# Design review: a minibinder against a Prochlorococcus PH domain-containing protein

The surface under review, on a PH domain-containing protein from Prochlorococcus, consisted of a loop bearing adjacent leucines, a longer loop mixing acidic and nonpolar residues, and the helix that followed it. An 84-residue minibinder covered it with its strands and their connecting loops. All structures and binding outcomes were computed, and none was measured.

Target sequence: MADKSAKWITALRDGIRRQCGDGWMVRGIGDGLLQRVQLTVRFDDGTRTSIILGPKAKTDPDFVPWIATSADWILKISTEISELMKDQSKGLADAYELVKQRNESGADGEFDWERLLKKFKSHKTSKSKNGARVWNRNYRTPLARTVVILTSQPEPSSGYTLLKALIERHGGEPGSTSRRLRIQYAAEFLRFAFKHGANRRWLPPEDLKTLIGEKSVDFTQNNVNTV

Starting binder sequence: MNRLLNARSSGSSGGVDSIIALVFPDDEDDDTAHIVTYSDPRGYAPPRTYIVPKKDVPAFLDRLARERPELADAIEELAREYAR

Modelled complex:
């Protein structure tokens, strides 16, 4: 009988409580060192539901064992699940399936970008009484263009290539304010998409500076440096 | 003999710093080892597990260190623990 939890388990459970909530718990189940990972959520009405993270078979190459090496992933996946449950009123199992789908490599099937754009518009416009004006001024055109590219053939392979295509077609000069704003609005939409189940490949780079670029540094800068 | 060996990279970040583990299943009929790697520092990719025969573990770790040099220091630590 264990007298203390291992340090990695305590740290993981503290992270789960902090990021997901007090009713959230993870544990190892099964015999031996290759225990499965169980995620349990207790709701305010006292009901409780559980899922297994990863395949159940220990011989599956994608099996996720209850060991310290898995802990960062367990925390991240649990956090993503909790965000989807809050944002979309989904049950635990349904949220996990959606997270798995969006995190797989390759095509994300029949994701409806037009429907997501409408949802994002509602999200942005409901936050303030001037939201519709801000939407029409700032977001409408860049995001309509973004969705056109997302639904084109051939479709982009990633959020990065999508944003690159956006600037090639509509992006203004390197380093310009208009390029920065267009990229920033599209990136905001892609992050919203991820929270609503879009595949991870659509996430924008964390640092957008490479895509925005810089205004040229011309050593001859309009003949200032000649001589 | 240790049934679970862990190694971590130098300069690791986050709350947990094990990036590779060697796990020996309890099943006496199972002659495999599980090598679990986690090299995505932001946690978006799930752990990658390699299942290899126990006799092949030293050769596999040597190959893995060459193919994934970001794991080489942790693999060297793991190999030292395995050899004890």
């Amino acid at each position: 009988m264990a007298d203390k939890s291992a340090k990695w388990i305590t740290a993981l459970r503290d992270g789960i409580r902090r990021q997901c909530g007090d009713g959230w718990m993870v544990r190892g189940i099964g015999d031996g060192l290759l225990q499965r990972v169980q995620l349990t959520v207790r709701f305010d009405d006292g009901t409780r539901t559980s899922i297994i993270l990863g395949p159940k078979a220990k011989t599956d190459p994608d099996f996720v064992p209850w060991i310290a090496t898995s802990a960062d992933w367990i925390l991240k996946i649990s956090t993503e699940i909790s965000e989807l449950m809050k944002d979309q009123s989904k049950g635990l199992a349904d949220a996990y399936e959606l997270v798995k789908q969006r995190n797989e490599s390759g095509a994300d099937g029949e994701f409806d970008w037009e429907r997501l754009l409408k949802k994002f518009k509602s999200h942005k416009t409901s936050k303030s009484k001037n939201g519709a004006r801000v939407w029409n001024r700032n977001y409408r055109t860049p995001l309509a263009r973004t969705v056109v590219i997302l639904t084109s053939q051939p479709e982009p392979s990633s959020g990065y290539t999508l944003l690159k295509a956006l600037i090639e077609r509509h992006g203004g000069e390197p380093g310009s304010t208009s390029r920065r704003l267009r990229i920033q609005y599209a990136a905001e939409f892609l992050r919203f998409a991820f929270k609503h189940g879009a595949n991870r490949r659509w996430l924008p780079p964390e640092d957008l500076k490479t895509l925005i670029g810089e205004k040229s540094v011309d050593f001859t800068q309009n003949n200032v440096n000649t001589v | 003999m240790n049934r679970l060996l862990n190694a971590r990279s130098s300069g690791s970040s986050g709350g947990v710093d094990s990036i590779i583990a060697l796990v020996f299943p309890d099943d006496e009929d199972d002659d495999t080892a599980h090598i679990v790697t986690y090299s995505d520092p932001r946690g978006y990719a799930p752990p990658r597990t390699y299942i290899v025969p126990k006799k092949d573990v030293p050769a596999f770790l040597d190959r893995l260190a060459r193919e994934r040099p970001e794991l080489a220091d942790a693999i060297e630590e793991l190999a030292r623990e395995y050899a004890r």

Each variant was built on the best design so far, called the template, and ranked against it. Substituted positions always belong to the binder.

## The leucine loop and the binder's third and fourth strands

Following V to I at position 23 and P to I at position 46, the binder was predicted to bind more strongly. V23 had rested on the target's L33 and L34, and the larger I23 also reached P65 and I67. Position 46 moved from the target's W73 to N103 and E104. The pose shifted, giving the binder's R8 a salt bridge to target D72 and costing its S18 a hydrogen bond to target T69. Wider nonpolar coverage may have helped, though neither substitution was isolated. This variant became the template.

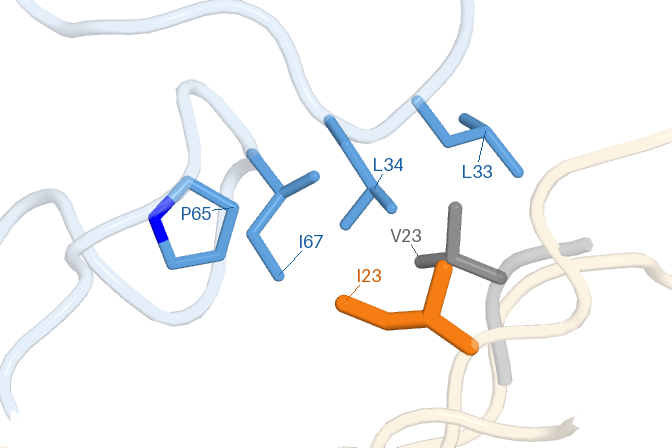
V to I at position 23, with the old side chain gray, the new one orange, and target L33, L34, P65 and I67 blue. Here and below, any dashes link polar atoms that lie close in one sampled model; the text counts only contacts that most of the models share.

Against the template, R to D at position 42 was predicted to give a far poorer binder. R42 had sat near the target's R201, so replacing a like charge with an opposite one might have seemed favorable, yet the variant had no reliable pose. The contacts did not explain the loss.

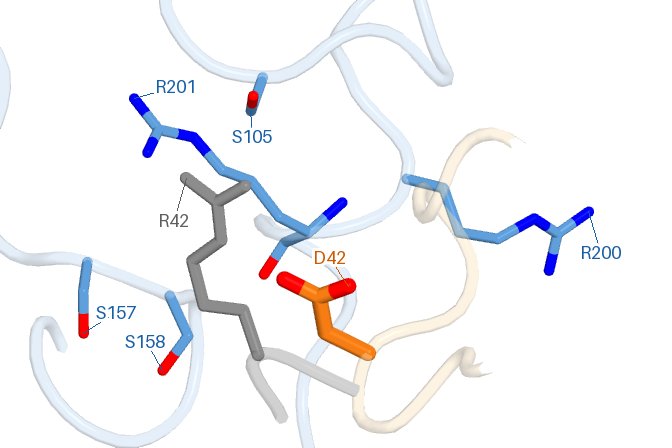
R to D at position 42, overlaid on the template's pose, with target S105, R200 and R201.

The next variant combined A to L at position 45, R to E at position 48 and I to L at position 51, and its modelled binding was much weaker. In the template, A45 had grazed target W73, I51 had lain against target T59, and R48 had touched target P61 while forming a salt bridge with D62. No dependable pose remained. Placing glutamate beside that aspartate was a plausible cause, though the leucines could have contributed.

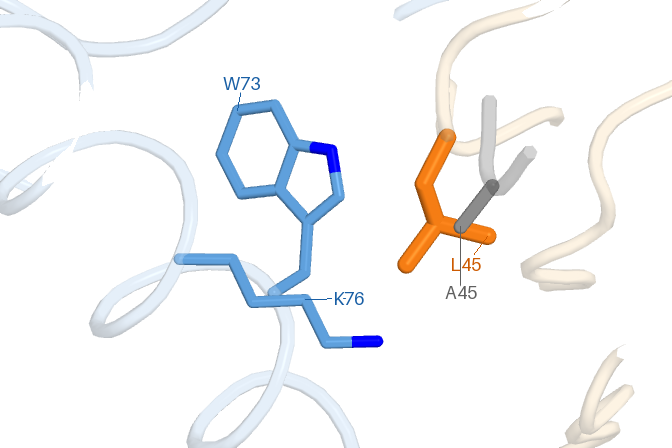
A to L at position 45, superimposed on the template's pose, with target W73 and K76.

After I to N at position 19, Y to F at position 38 and P to W at position 47, predicted binding was weaker. Position 19 stayed at the fringe of target T69 and D72. Lacking a hydroxyl, F38 lost the hydrogen bond to target S70 and lay against D72 and W73. The bulky W47 kept proline's contacts with target V64 and W73 and added S70, but the pose moved and the binder's R48 lost its salt bridge to target D62. The lost polar interactions may have outweighed the added packing.

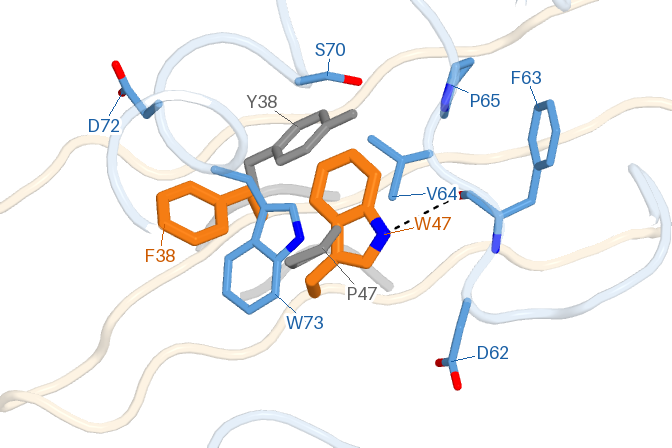
P to W at position 47 and Y to F at position 38, with the old binder laid onto the new pose near target V64, S70, D72 and W73.

Compared with the template, H to A at position 34 with I to P at position 46 was expected to leave a much poorer binder. The substitutions removed the ring that had met target L34 and the branched side chain that had met target N103 and E104. The binder could no longer be placed with confidence, and this variant alone could not apportion the loss.

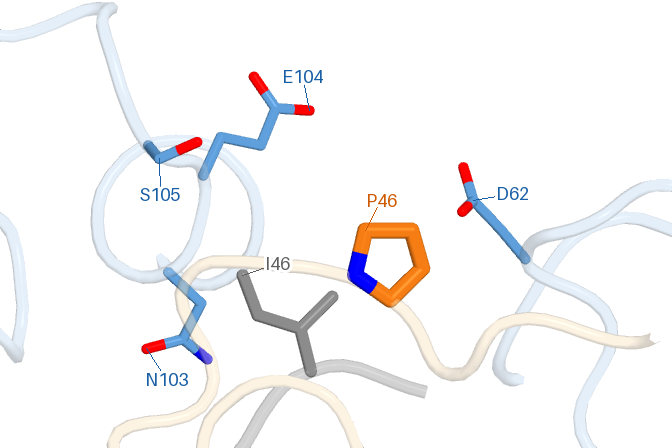
I to P at position 46, overlaid on the template's pose, with target N103, E104 and S105.

H to A at position 34 was then evaluated alone, and computed binding was weaker. With the histidine gone from target L34, the pose was again uncertain. The penalty was smaller than for the pair, suggesting that isoleucine served better than proline at position 46.

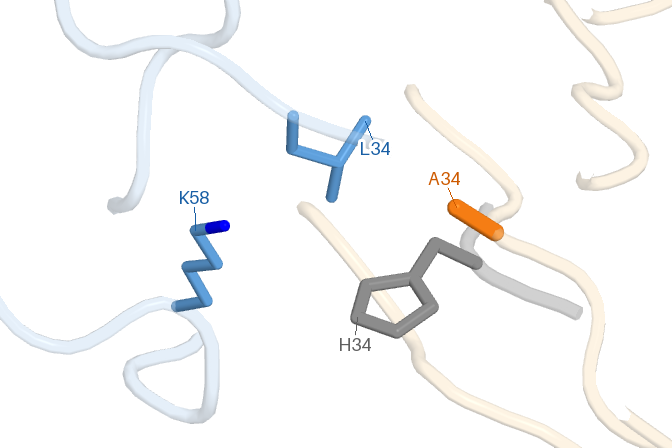
H to A at position 34, beside target L34 and K58.

Following I to V at position 23, T to R at position 32 and H to A at position 34, the binder was predicted to bind more strongly. In a shifted pose, V23 touched only target L34, while A34 met both L33 and L34. The binder's N2 gained a hydrogen bond to the backbone of target L33, and its P25 moved onto that leucine, although the salt bridge from its R8 was lost. Position 32 had no stable target contact before or after.

Alanine at position 34 had been unfavorable alone, so its company evidently mattered. Smaller side chains at both 23 and 34 may have let the leucine loop settle differently, but an indirect effect of the binder's R32 could not be excluded. All three substitutions were carried forward.

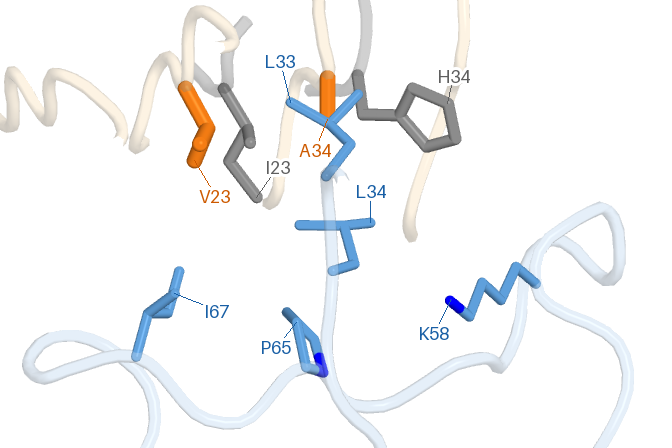
I to V at position 23 and H to A at position 34, with target L33, L34, P65 and I67.

## The helix face and the acidic loop

Against this new template, N to S at position 6, D to P at position 31 and Y to Q at position 38 were predicted to give a far poorer binder. N6 had only brushed target T69, and D31 had no steady partner. Y38, however, had lain across target T69, S70 and W73 and hydrogen-bonded to S70. The variant had no credible pose, perhaps because flexible glutamine could not replace a flat ring, or because proline strained the binder's loop.

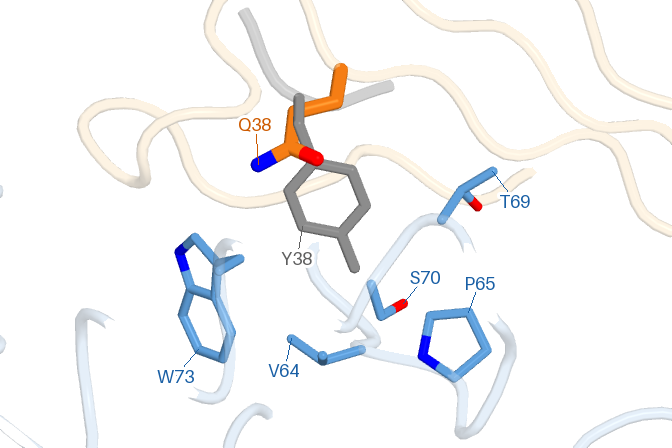
Y to Q at position 38, facing target T69, S70 and W73.

A variant with V to L at position 23, Y to F at position 38 and R to D at position 42 was modelled as binding more weakly. Position 23 traded target L34 for L33, and position 42 lost its faint contact with target R201. F38 preserved the packing on target T69, S70 and W73 and added V64, but made no hydrogen bond. The survival of a pose suggested that phenylalanine could do part of tyrosine's job. The contacts left unclear why this loss was milder than that from D42 alone on the earlier template.

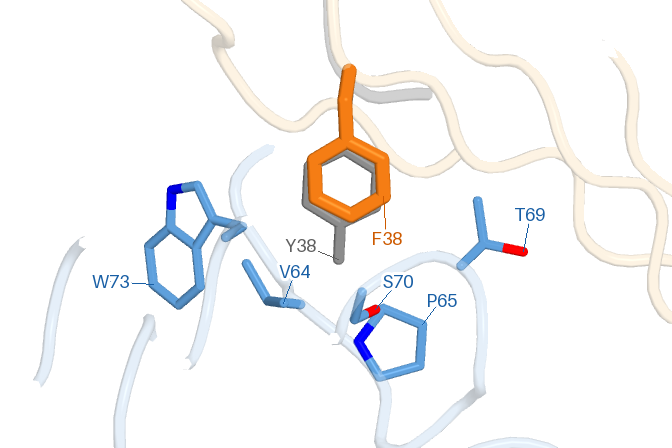
Y to F at position 38, with target V64, T69, S70 and W73.

With A to K at position 34, A to L at position 45 and R to E at position 48, predicted binding fell sharply, and no trustworthy pose emerged. Lysine put a long, charged side chain where alanine had fitted against target L33 and L34. Leucine added bulk near target W73, and glutamate again reversed the charge facing target D62. Either charge change could reasonably have been harmful.

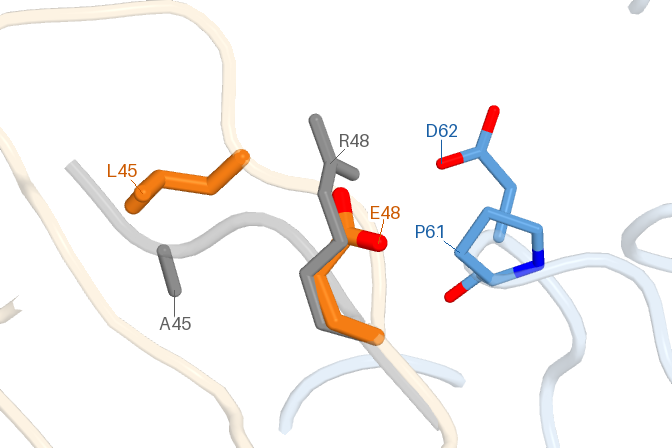
R to E at position 48 and A to L at position 45, overlaid on the template's pose, with target P61 and D62.

Relative to the template, N to S at position 2, Y to Q at position 38 and Y to L at position 44 were expected to leave a much poorer binder. N2 had hydrogen-bonded to the backbone of target L33, Y38 had covered the helix face, and Y44 had leaned on target R200. Removing both aromatic rings probably took away broad packing surfaces, but the variant's placement was too uncertain to confirm this.

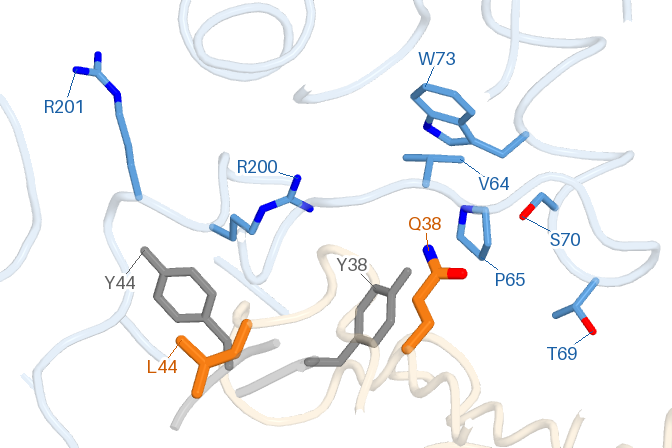
Y to L at position 44 and Y to Q at position 38, with target T69, S70, W73 and R200.

Next came A to Q at position 21, P to M at position 25 and Y to V at position 38, for which computed binding was far weaker. The compact A21 and P25 had sat against target T69 and L33 respectively, and both became longer and more flexible. Valine offered neither tyrosine's reach nor its hydroxyl for target S70. Any of these might account for the lack of a settled pose.

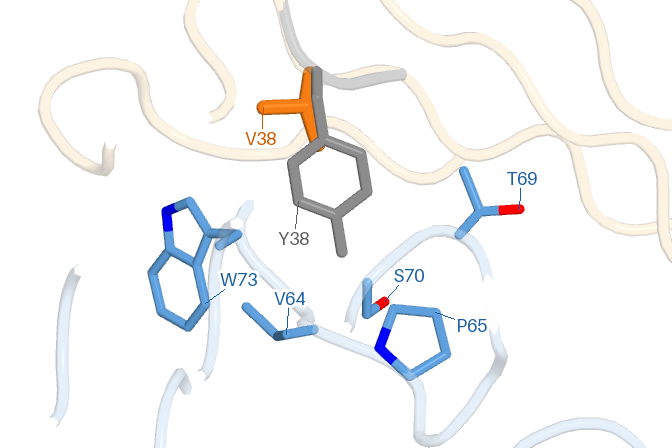
Y to V at position 38, superimposed on the template's pose, with target T69, S70 and W73.

Following Y to H at position 38 and R to Y at position 48, the binder was predicted to bind far more weakly and could not be reliably positioned. Histidine presented a smaller, more polar ring to the target's helix, and tyrosine could not form the salt bridge with target D62. Having a ring at position 38 was not enough in this combination.

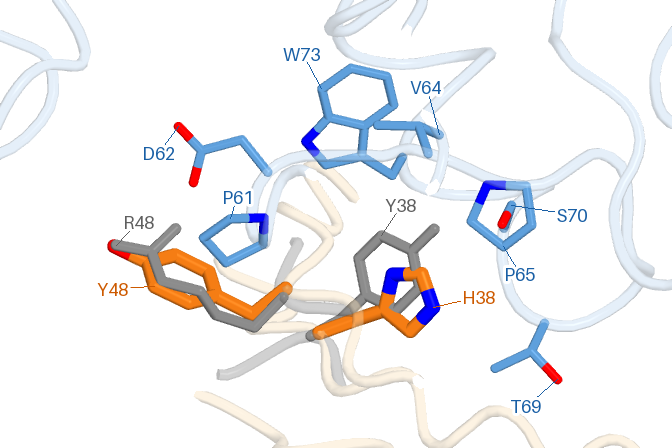
Y to H at position 38 and R to Y at position 48, overlaid on the template's pose, with target P61, D62, S70 and W73.

## The edges of the site and the patch around target W73

Against the template, R to N at position 42 was predicted to give a far poorer binder. Only a glancing contact with target R201 disappeared, while the binder's N6 gained contact with target T69, its V23 reached target I67, and its Y44 hydrogen-bonded to target E80. These contacts did not account for the result. Since aspartate had also fared badly, arginine may have supported the shape of the binder's loop or its overall charge balance.

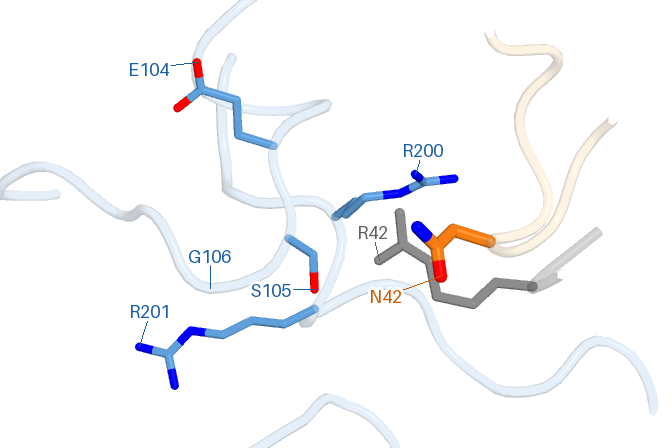
R to N at position 42, with target E104, S105, R200 and R201.

N to R at position 6, S to L at position 13 and P to A at position 47 were evaluated together, and modelled binding was much weaker. N6 and S13 had only skimmed target T69 and Y160 respectively, whereas P47 had nestled against target V64 and W73. Losing proline's packing and rigidity could explain the uncertain pose, as could the added bulk at the other positions.

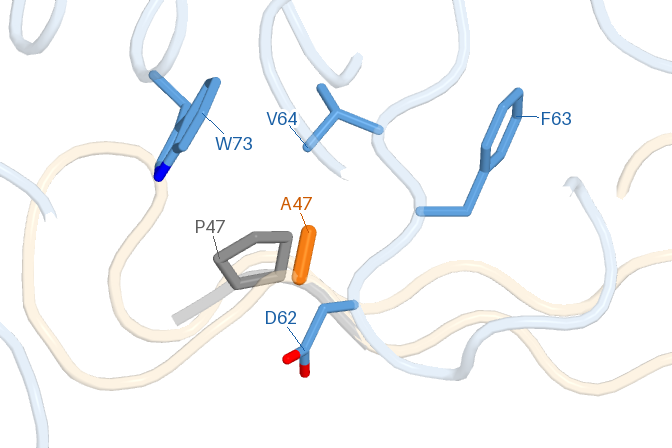
P to A at position 47, laid onto the template's pose, with target F63, V64 and W73.

After R to D at position 42 and Y to D at position 44, predicted binding dropped steeply, leaving no dependable pose. The original residues had lain near target R201 and against target R200 respectively, yet acids did not suit this seemingly basic patch. Loss of the tyrosine ring or repulsion from target E80 may have contributed, although D42 alone had already been very costly on an earlier template.

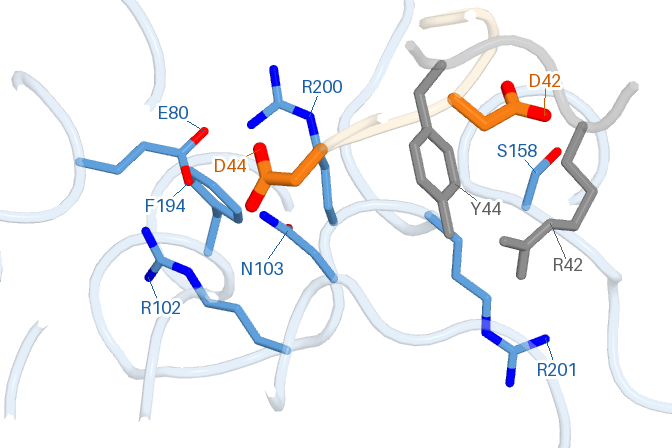
Y to D at position 44 and R to D at position 42, overlaid on the template's pose, with target E80, F194, R200 and R201.

Compared with the template, F to L at position 24 was predicted to give a far better binder. Both side chains only grazed target L33, so direct contact did not explain the gain. Elsewhere, the binder's V23 gained target L33 and I67, and its N6 gained target T69. Packing was lost between its N2, V36 and Y38 and target L33, I67 and W73 respectively. Leucine may have altered the binder's internal packing and thus the seating of its strands. This variant became the template.

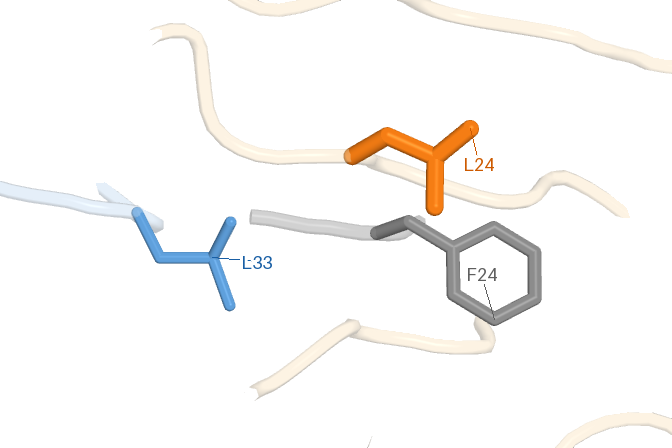
F to L at position 24, near target L33.

A variant pairing Y to S at position 44 with P to A at position 47 was computed to bind far more weakly. In this template, Y44 had hydrogen-bonded to target E80 and lain against E80, F194 and R200, while P47 had met target V64 and W73. The smaller replacements probably left both patches poorly filled, and no convincing pose remained.

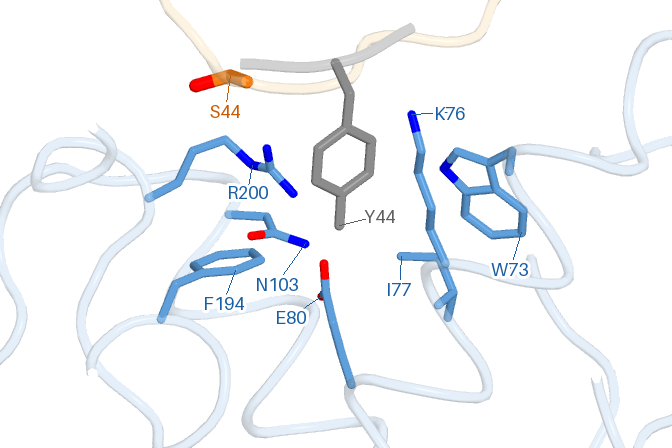
Y to S at position 44, superimposed on the template's pose, with target W73, E80, F194 and R200.

## The whole interface

The best design was the variant that introduced F to L at position 24. It also differed from the start by T to R at position 32, H to A at position 34 and P to I at position 46. It ranked far above the start in predicted binding, with a confidently modelled interface.

Best binder sequence: MNRLLNARSSGSSGGVDSIIALVLPDDEDDDRAAIVTYSDPRGYAIPRTYIVPKKDVPAFLDRLARERPELADAIEELAREYAR

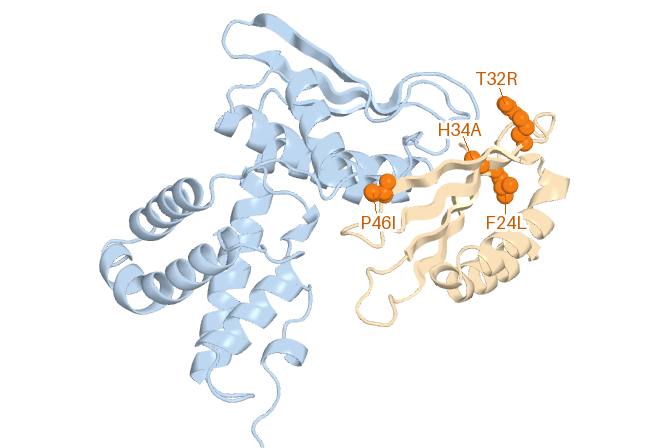
The whole complex, with the target pale blue, the binder pale orange, and side chains that differ from the start as orange spheres.

At the target's L33 and L34, the predictions favored compact nonpolar binder residues: V23, P25 and A34, the last only when introduced with V23 and R32. Along the acidic loop, they favored the binder's R48 paired with target D62, its T49 hydrogen-bonded to the target backbone, and its P47 against target V64 and W73. They also favored tyrosines, supplying both ring and hydroxyl, at position 38 against target T69 and S70 and at position 44 against target E80, F194 and R200. Support for positions 25, 38, 44, 47 and 48 came from contacts and combined substitutions, and position 49 was never varied.

Isoleucine appeared preferable to proline at position 46. Single substitutions favored leucine at 24 and arginine at 42, despite their scant target contact. The predictions argued against variants that placed acids at 42, 44 or 48, replaced either interface tyrosine, exchanged the proline at 47, or brought a lysine to the leucine loop at position 34.